# Editing an antibody Fv against a sigma factor 54 DNA-binding domain

The target is a bacterial RNA polymerase sigma factor 54 DNA-binding domain-containing protein.

Target sequence: MVNKDGDEISTIEIKKTLKLIIESEDKAKPLSDIELSENLSNKGYKVARRTVSKYREQLDIPVARLRKELQ

Starting Fv, numbered sequentially along each chain: VH: EVQLVQSGAEVKKPGESLKISCKGSGYDFTGVLIGWVRQMPGKGLEWMGDIYIGNLRTYYSEKFKVQVTISADKSISTAYLQWSSLKASDTAMYYCARSLTNSQLAFGYWGQGTLVTVSS VL: DIVMTQTPLSLSVTPGQPASISCRSSQSLLDDDLIELLHWYLQKPGQSPQLLIYEASNRFEGVPDRFSGSGSGTDFTLKISRVEAEDVGVYYCMQEVEVPGTFGQGTKVEIK

Predicted complex (target, then binder):
Amino acid sequence: MVNKDGDEISTIEIKKTLKLIIESEDKAKPLSDIELSENLSNKGYKVARRTVSKYREQLDIPVARLRKELQ
Amino acid sequence: EVQLVQSGAEVKKPGESLKISCKGSGYDFTGVLIGWVRQMPGKGLEWMGDIYIGNLRTYYSEKFKVQVTISADKSISTAYLQWSSLKASDTAMYYCARSLTNSQLAFGYWGQGTLVTVSS
Amino acid sequence: DIVMTQTPLSLSVTPGQPASISCRSSQSLLDDDLIELLHWYLQKPGQSPQLLIYEASNRFEGVPDRFSGSGSGTDFTLKISRVEAEDVGVYYCMQEVEVPGTFGQGTKVEIK
Repeated sequence: MVNKDGDEISTIEIKKTLKLIIESEDKAKPLSDIELSENLSNKGYKVARRTVSKYREQLDIPVARLRKELQ
Repeated sequence: EVQLVQSGAEVKKPGESLKISCKGSGYDFTGVLIGWVRQMPGKGLEWMGDIYIGNLRTYYSEKFKVQVTISADKSISTAYLQWSSLKASDTAMYYCARSLTNSQLAFGYWGQGTLVTVSS
Repeated sequence: DIVMTQTPLSLSVTPGQPASISCRSSQSLLDDDLIELLHWYLQKPGQSPQLLIYEASNRFEGVPDRFSGSGSGTDFTLKISRVEAEDVGVYYCMQEVEVPGTFGQGTKVEIK
């Protein structure tokens, strides 16, 4: 299980960080997947937009439009 | 198999209330967007609003925002469209539809429609 | 509101011939993630609408490969390479880039 354990740990850490970024976002202006990818990069995680979208979906977190709070 | 089954046709009088339903099966109800689409007789499709089941947030067309209420009951996998006071101009076919995923919001699955007729 | 304009509004096609439907939007349909939020639906006579193409160019499951979508920004096209009898009905484009979502007026496709 050599390959699985290394890749699995990295994915778990990235998903955890992604969830925290989304939890702290301004819900009047939720972050796009591109902006989430940029936020992850600033924290040392090089993750493409498509991978961000995939991880977000796996966490049952919807696209920005469905997280937006309207006044 | 994904299915959306809507409540049956309604014949109502102006001023009456109405709540129509859209029951989902064959998928996890909590991870999708449910939208409501109106089709007036002989006319095209109009988006009325939608609800994301995961957080129960609703979004409305301004045209319908005061006219209808969209809601859901997760425990029975059902979304609702509700009028407090029907008008003759509410006579139409009403469809519910489900998004592909929580990111791809195109309506991939449609109910059979509920015909609402409002006349004296 | 984003206005969606379809052309033509009606199309009569000889079986086996191609058909092309245009959808023009009053604003760009490109979202903040660079995805074209334009979808195509077909409503066959007496039936509920069904999804054909999502995000401008992706065929939905079970949709025959004679259907294709293209375009970007404000100009989009649905093509049917060879129209069959089962393709008759009204075709709608729809945008979801902003609230409210809006449909085009529809294009009625008939066999002549």

Nothing here comes from an experiment; every structure and every effect on binding is a prediction.

## Trial 1: light D33Y

The way I see it, light D33Y is a large loss for predicted binding. In CDR-L1, light Asp33 hydrogen-bonds to target Ser32 and to the backbone of target Asp33 and Ile34, and rests against target Arg49. With tyrosine, the Fv cannot be placed reliably. My inference is that the small carboxylate suits those backbone groups, despite the like charge on target Asp33, and a ring cannot stand in for it.

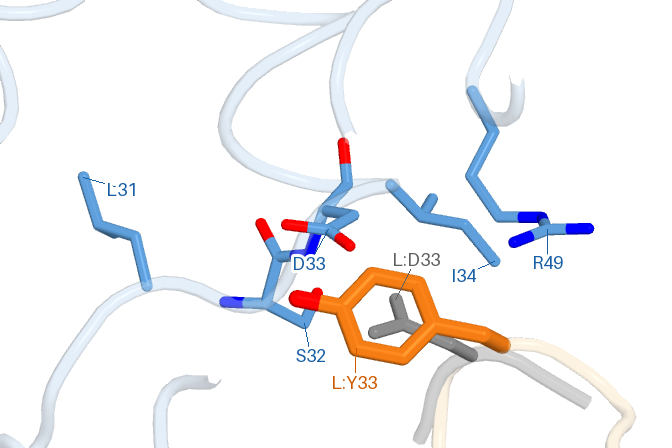
Light D33Y laid onto the parent's pose near target Ser32, Asp33, Ile34 and Arg49, with the old side chain gray, the new one orange and the target's residues blue. Each close-up shows one of several predicted models, with close polar atoms joined by dashes; the text goes by what most predictions agree on, which may be fewer bonds.

## Trial 2: heavy S103T and light E96L

My comment on heavy S103T with light E96L: the pair seems to help modelled binding. In CDR-H3, threonine keeps serine's hydrogen bonds to target Arg56 and Glu57 and, with its extra methyl group, also reaches target Val63. In CDR-L3, leucine lies against target Arg65, which the glutamate only grazed. This trial cannot divide the credit, and both edits enter the parent sequence, the best design so far.

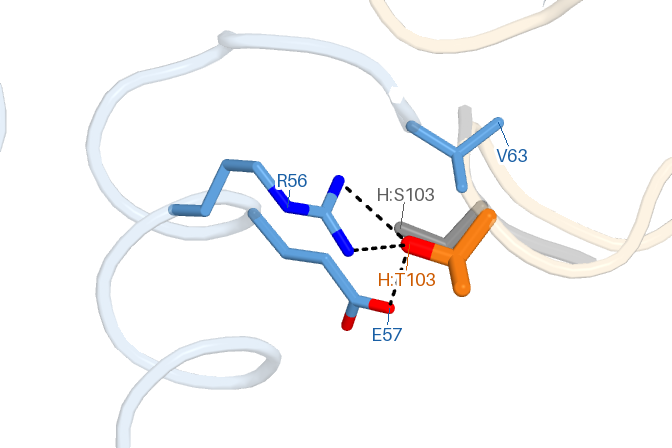
Heavy S103T beside target Arg56, Glu57 and Val63.

## Trial 3: heavy L33Y and heavy T103W

If heavy L33Y and T103W are applied, binding is expected to drop sharply. In the parent, heavy Leu33 of CDR-H1 contacts target Leu66, while heavy Thr103 hydrogen-bonds to the target helix carrying Arg56 and Glu57. The variant has no dependable pose. Two large rings may crowd the interface, though either could be responsible, and neither is kept.

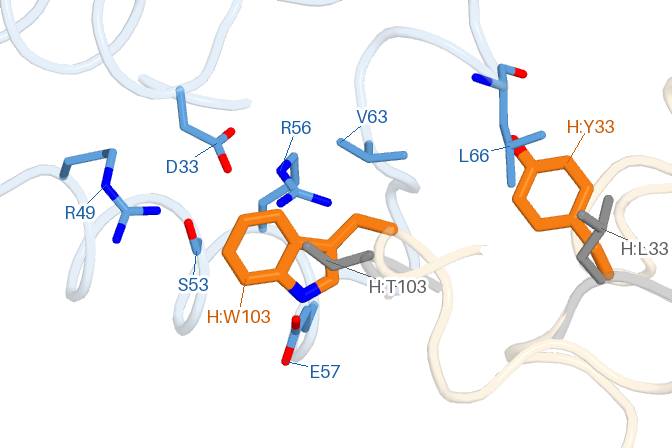
Heavy L33Y and T103W laid onto the parent's pose, with target residues including Arg56, Glu57, Val63 and Leu66.

## Trial 4: heavy R57Y

As I read it, heavy R57Y is a non-event for predicted binding. Heavy Arg57 in CDR-H2 forms a salt bridge with Glu69, on a loop near the target's C-terminus. Tyrosine hydrogen-bonds to that glutamate and leans on it, apparently an even trade. The parent sequence keeps arginine.

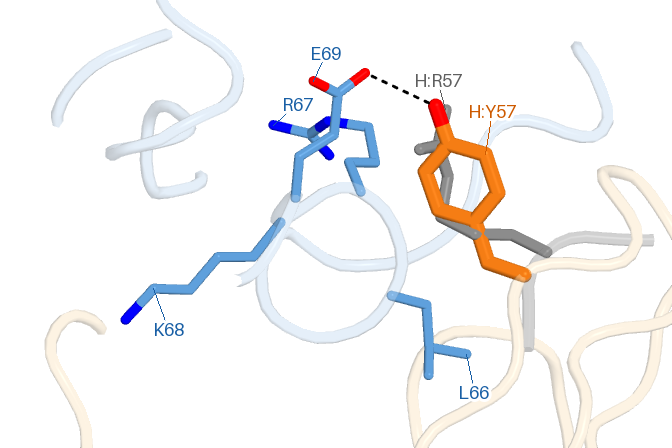
Heavy R57Y alongside target Leu66 through Glu69.

## Trial 5: heavy T103Y

My note on heavy T103Y: it seems to hurt computed binding badly. Threonine fits against target Arg56, Glu57 and Val63, whereas the tyrosine variant yields no trustworthy complex. One aromatic at this position is enough to do the damage, which suggests that space is tight. Threonine stays.

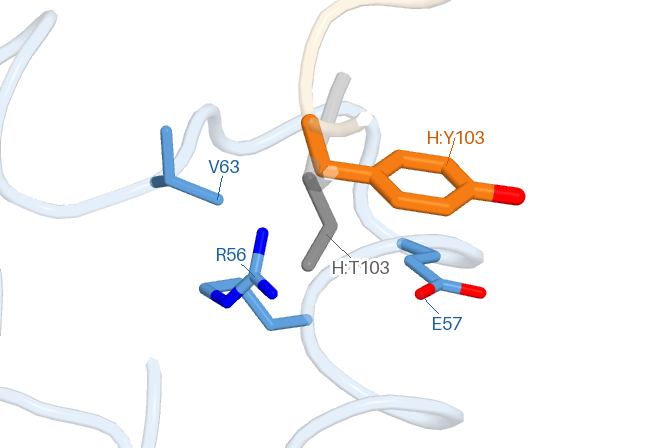
Heavy T103Y with target Arg56, Glu57 and Val63.

## Trial 6: heavy R57H

With heavy R57H applied, binding is predicted to stay about flat. Histidine gives up the salt bridge but still touches target Glu69. Together with the tyrosine result, this suggests the charge pair is dispensable. The parent sequence is unchanged.

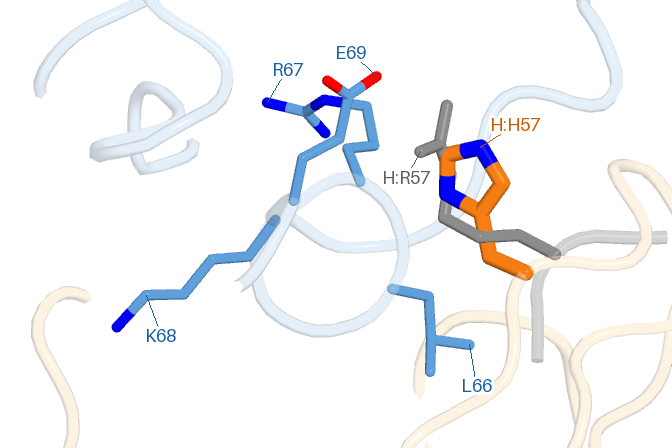
Heavy R57H near target Leu66 through Glu69.

## Trial 7: heavy T103A

To my eye, heavy T103A is a loss for modelled binding. Alanine still meets target Glu57, but loses the hydrogen bonds to target Arg56 and Glu57 and the contact with target Val63. Being small is apparently not enough, since threonine offers both a hydroxyl for the charged pair and a methyl for the valine. The edit is dropped.

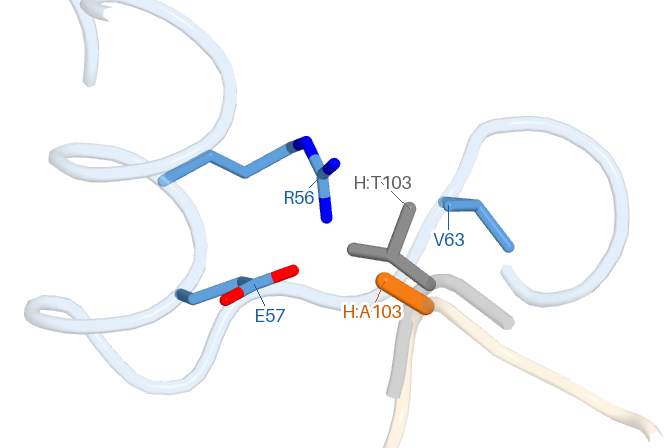
Heavy T103A facing target Arg56, Glu57 and Val63.

## Trial 8: light L96Q

My comment on light L96Q: it seems to help predicted binding. Leucine rested on target Arg65, while glutamine makes no persistent contact with the target, so the contacts do not explain the gain. The result does caution against crediting the leucine for trial 2. Light Gln96 joins the parent sequence.

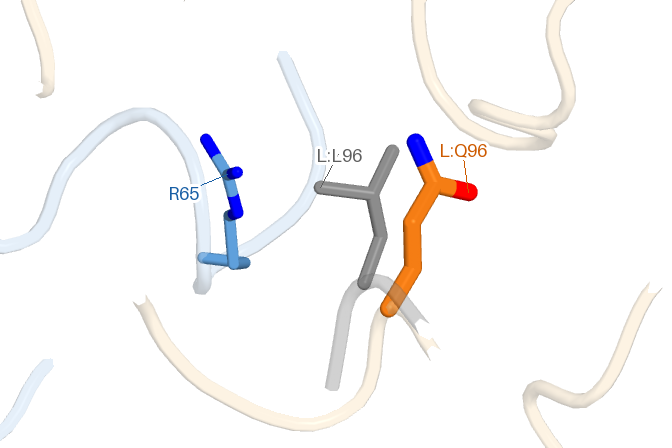
Light L96Q and target Arg65.

## Trial 9: heavy N102M

If heavy N102M is applied, computed binding goes up. Asparagine at this CDR-H3 position touches target Pro62 and makes a backbone-to-backbone hydrogen bond with target Val63. Methionine keeps both and also lies along target Glu57, Asp60 and Ile61. Its long, flexible, nonpolar side chain probably covers this helix-to-loop junction more fully, outweighing the packing that heavy Thr103 loses against target Glu57. Heavy Met102 is carried forward.

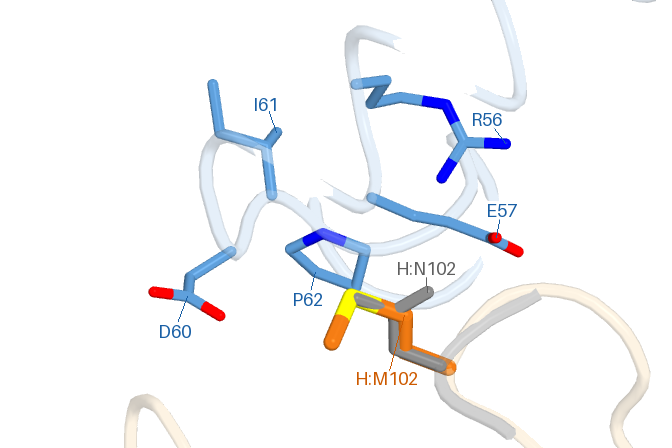
Heavy N102M among target Arg56, Glu57, Asp60, Ile61 and Pro62.

## Trial 10: heavy D50S

The way I see it, heavy D50S makes little difference to predicted binding. Serine loses the salt bridge from this CDR-H2 position to target Arg65, and heavy Asn55 and Tyr59 lose hydrogen bonds to the target backbone. Meanwhile, light Leu37 and the backbone of light Gln96 pick up target Arg65, which may compensate. The parent sequence retains aspartate.

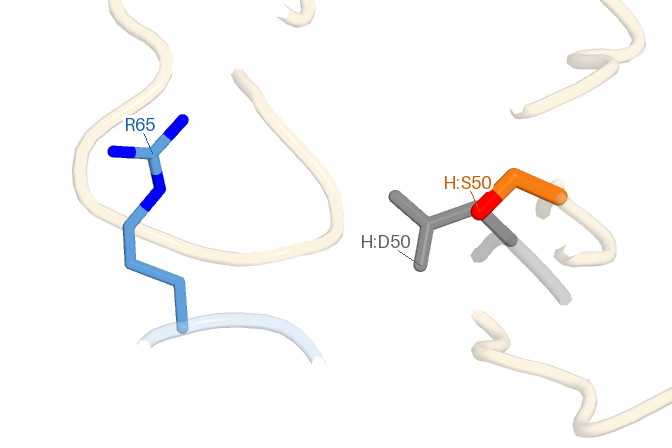
Heavy D50S next to target Arg65.

## Trial 11: heavy Y52T and heavy Y59Q

My note on heavy Y52T with Y59Q: together they seem to hurt modelled binding severely. In CDR-H2, heavy Tyr52 covers target Pro62 and Leu66. Heavy Tyr59 lies against target Arg65, Leu66 and Leu70 and hydrogen-bonds to the backbone of target Arg65 and Lys68.

The replacements only brush the target, and the salt bridge from heavy Asp50 also goes. New polar contacts appear elsewhere, but apparently cannot replace aromatic rings on a largely nonpolar patch. Each tyrosine's share is unknown, and both stay.

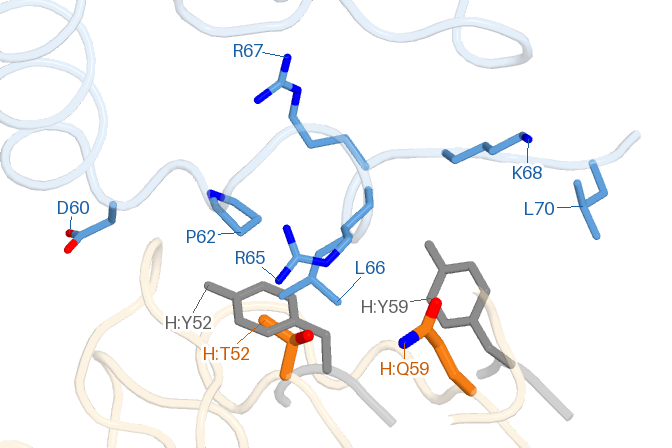
Heavy Y52T and Y59Q with target residues including Pro62, Arg65, Leu66, Lys68 and Leu70.

## Trial 12: heavy Y59K and heavy T103K

Apply heavy Y59K and T103K, and expected binding falls steeply. The edits remove the tyrosine spanning target Arg65, Leu66 and Leu70 and the threonine bonded to target Arg56 and Glu57, and no reliable pose emerges. Each lysine would bring positive charge near a target arginine, so repulsion is plausible, though the edits cannot be separated. Neither is adopted.

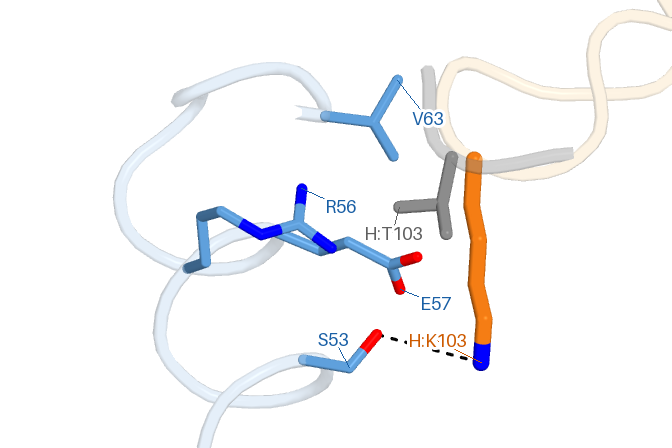
Heavy T103K near target Ser53, Arg56, Glu57 and Val63.

## Trial 13: heavy M102Q

I read heavy M102Q as a major loss for predicted binding. Glutamine keeps the backbone bond to target Val63 and still reaches target Glu57 and Asp60, but lets go of target Ile61 and Pro62. Heavy Thr103 also slips off target Val63. Because glutamine is about as long as methionine, nonpolar character probably matters as well as reach. Methionine remains.

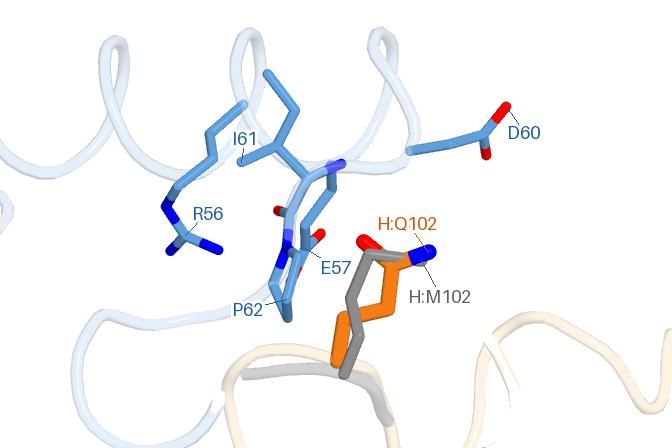
Heavy M102Q beside target Glu57, Asp60, Ile61 and Pro62.

## Trial 14: heavy L33I and heavy M102L

My comment on heavy L33I with M102L: the pair seems to hurt computed binding a great deal. Isoleucine preserves the contact with target Leu66. Heavy Leu102 holds on to target Asp60, Pro62 and Val63 but misses target Glu57 and Ile61.

CDR-H2 changes too: heavy Asp50 loses its salt bridge, and heavy Tyr52 and Asn55 lose target Leu66, although other hydrogen bonds form. I suspect the altered branching disturbs the fit, but cannot pin that on one edit. Both are discarded.

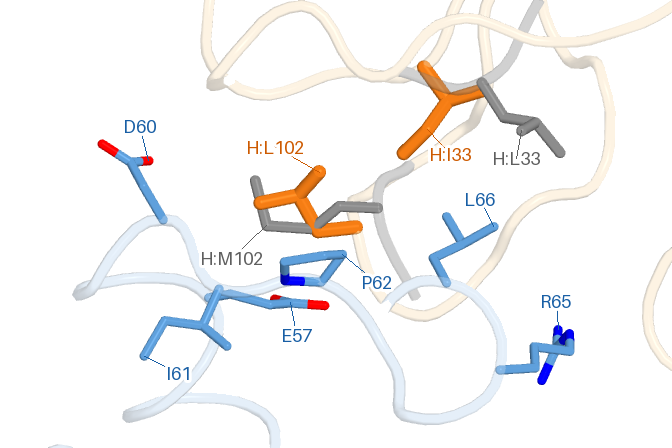
Heavy L33I and M102L with target Glu57, Asp60, Ile61, Pro62, Arg65 and Leu66.

## Trial 15: light V99E

If light V99E is applied, binding is predicted to go down. Valine in CDR-L3 hardly reaches target Arg65, and glutamate forms a salt bridge with it. However, heavy Leu33 leaves target Leu66, and heavy Asn55 and Tyr59 lose their bonds to the backbone of target Leu66 and Arg65, respectively. The new charge pair seems to cost more than it brings, and valine stays.

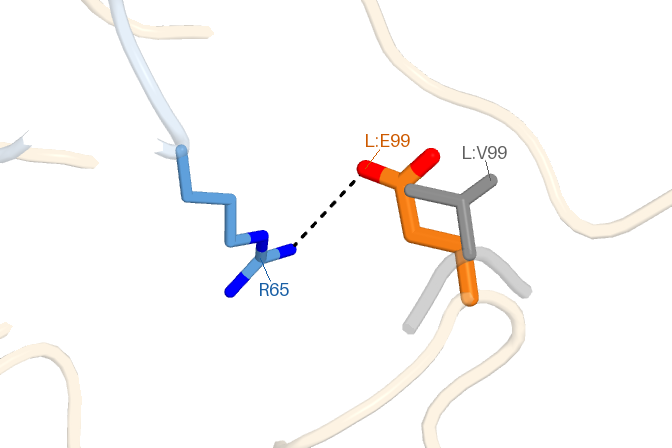
Light V99E facing target Arg65.

## Trial 16: heavy D50W

As I see it, heavy D50W is a loss for modelled binding. Tryptophan trades the salt bridge with target Arg65 for contact with target Leu66. As with serine, heavy Asn55 and Tyr59 lose their bonds to the target backbone, and the light chain takes up target Arg65. Since serine is tolerated, bulk is a likelier cause than the missing charge. The parent sequence keeps aspartate.

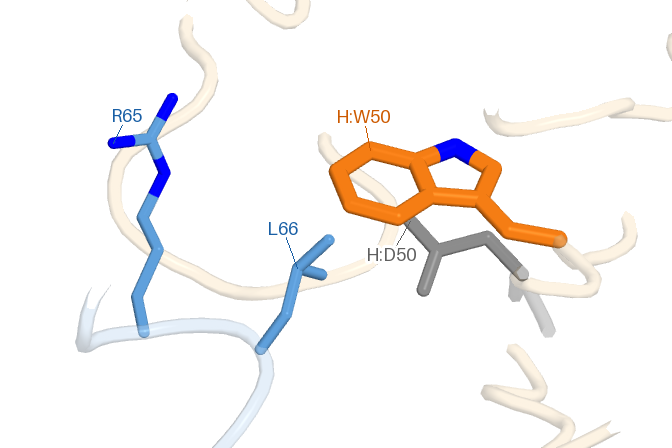
Heavy D50W beside target Arg65 and Leu66.

## Trial 17: light D33W

My note on light D33W: it seems to hurt predicted binding greatly. Tryptophan removes the carboxylate that bonds to target Ser32 and the backbone of target Asp33 and Ile34, leaving no convincing placement for the Fv. As with tyrosine, a large ring probably cannot fit this polar site. The edit is not kept.

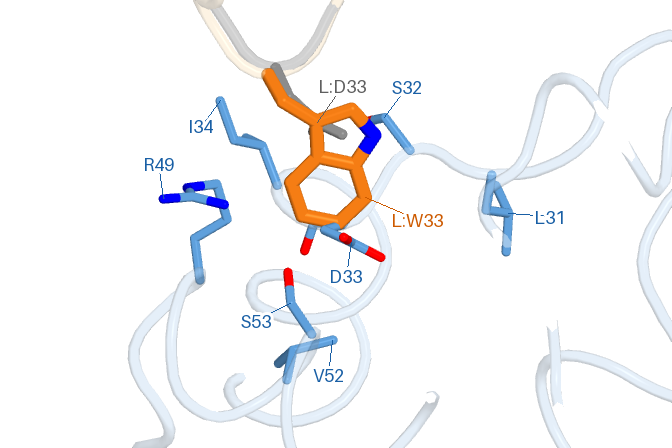
Light D33W laid onto the parent's pose near target Ser32, Asp33, Ile34 and Arg49.

## The resulting design and what this target wants

The best design carries heavy N102M, heavy S103T and light E96Q, the last reached by way of leucine. Its predicted binding is far better than that of the starting Fv, and its interface is modelled with confidence.

Final sequence: VH: EVQLVQSGAEVKKPGESLKISCKGSGYDFTGVLIGWVRQMPGKGLEWMGDIYIGNLRTYYSEKFKVQVTISADKSISTAYLQWSSLKASDTAMYYCARSLTMTQLAFGYWGQGTLVTVSS VL: DIVMTQTPLSLSVTPGQPASISCRSSQSLLDDDLIELLHWYLQKPGQSPQLLIYEASNRFEGVPDRFSGSGSGTDFTLKISRVEAEDVGVYYCMQQVEVPGTFGQGTKVEIK

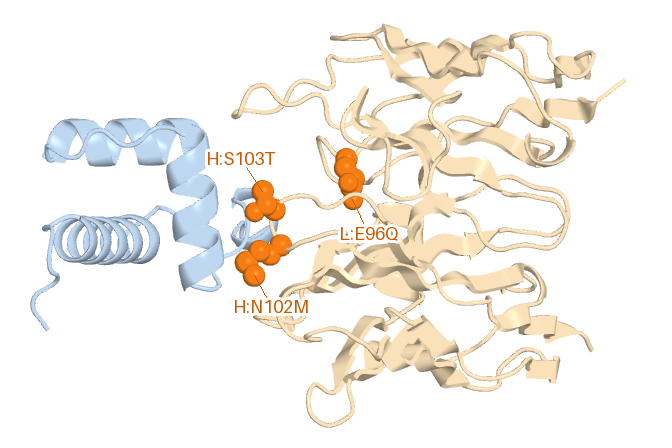
The whole final complex, with the target pale blue, the binder pale orange and the side chains that differ from the start as orange spheres.

The predictions favor nonpolar coverage of target Ile61, Pro62, Val63 and Leu66. Flexible methionine does best among the residues tried at heavy 102, while heavy Tyr52, Tyr59, Leu33 and Leu105 surround target Leu66. They also favor compact hydrogen-bonding side chains at two sites: threonine at heavy 103 for target Arg56 and Glu57, and aspartate at light 33 for target Ser32 and the adjoining backbone. Glutamine is preferred to leucine at light 96, for no reason visible at the interface.

Salt bridges appear to matter less. Heavy 57 accepts tyrosine or histidine, heavy 50 accepts serine, and adding a bridge from light 99 lowers predicted binding. The predictions argue against aromatics at light 33 or heavy 103, alanine at heavy 103, tryptophan at heavy 50, glutamine at heavy 102, and replacing heavy Tyr52 and Tyr59 together with smaller polar residues.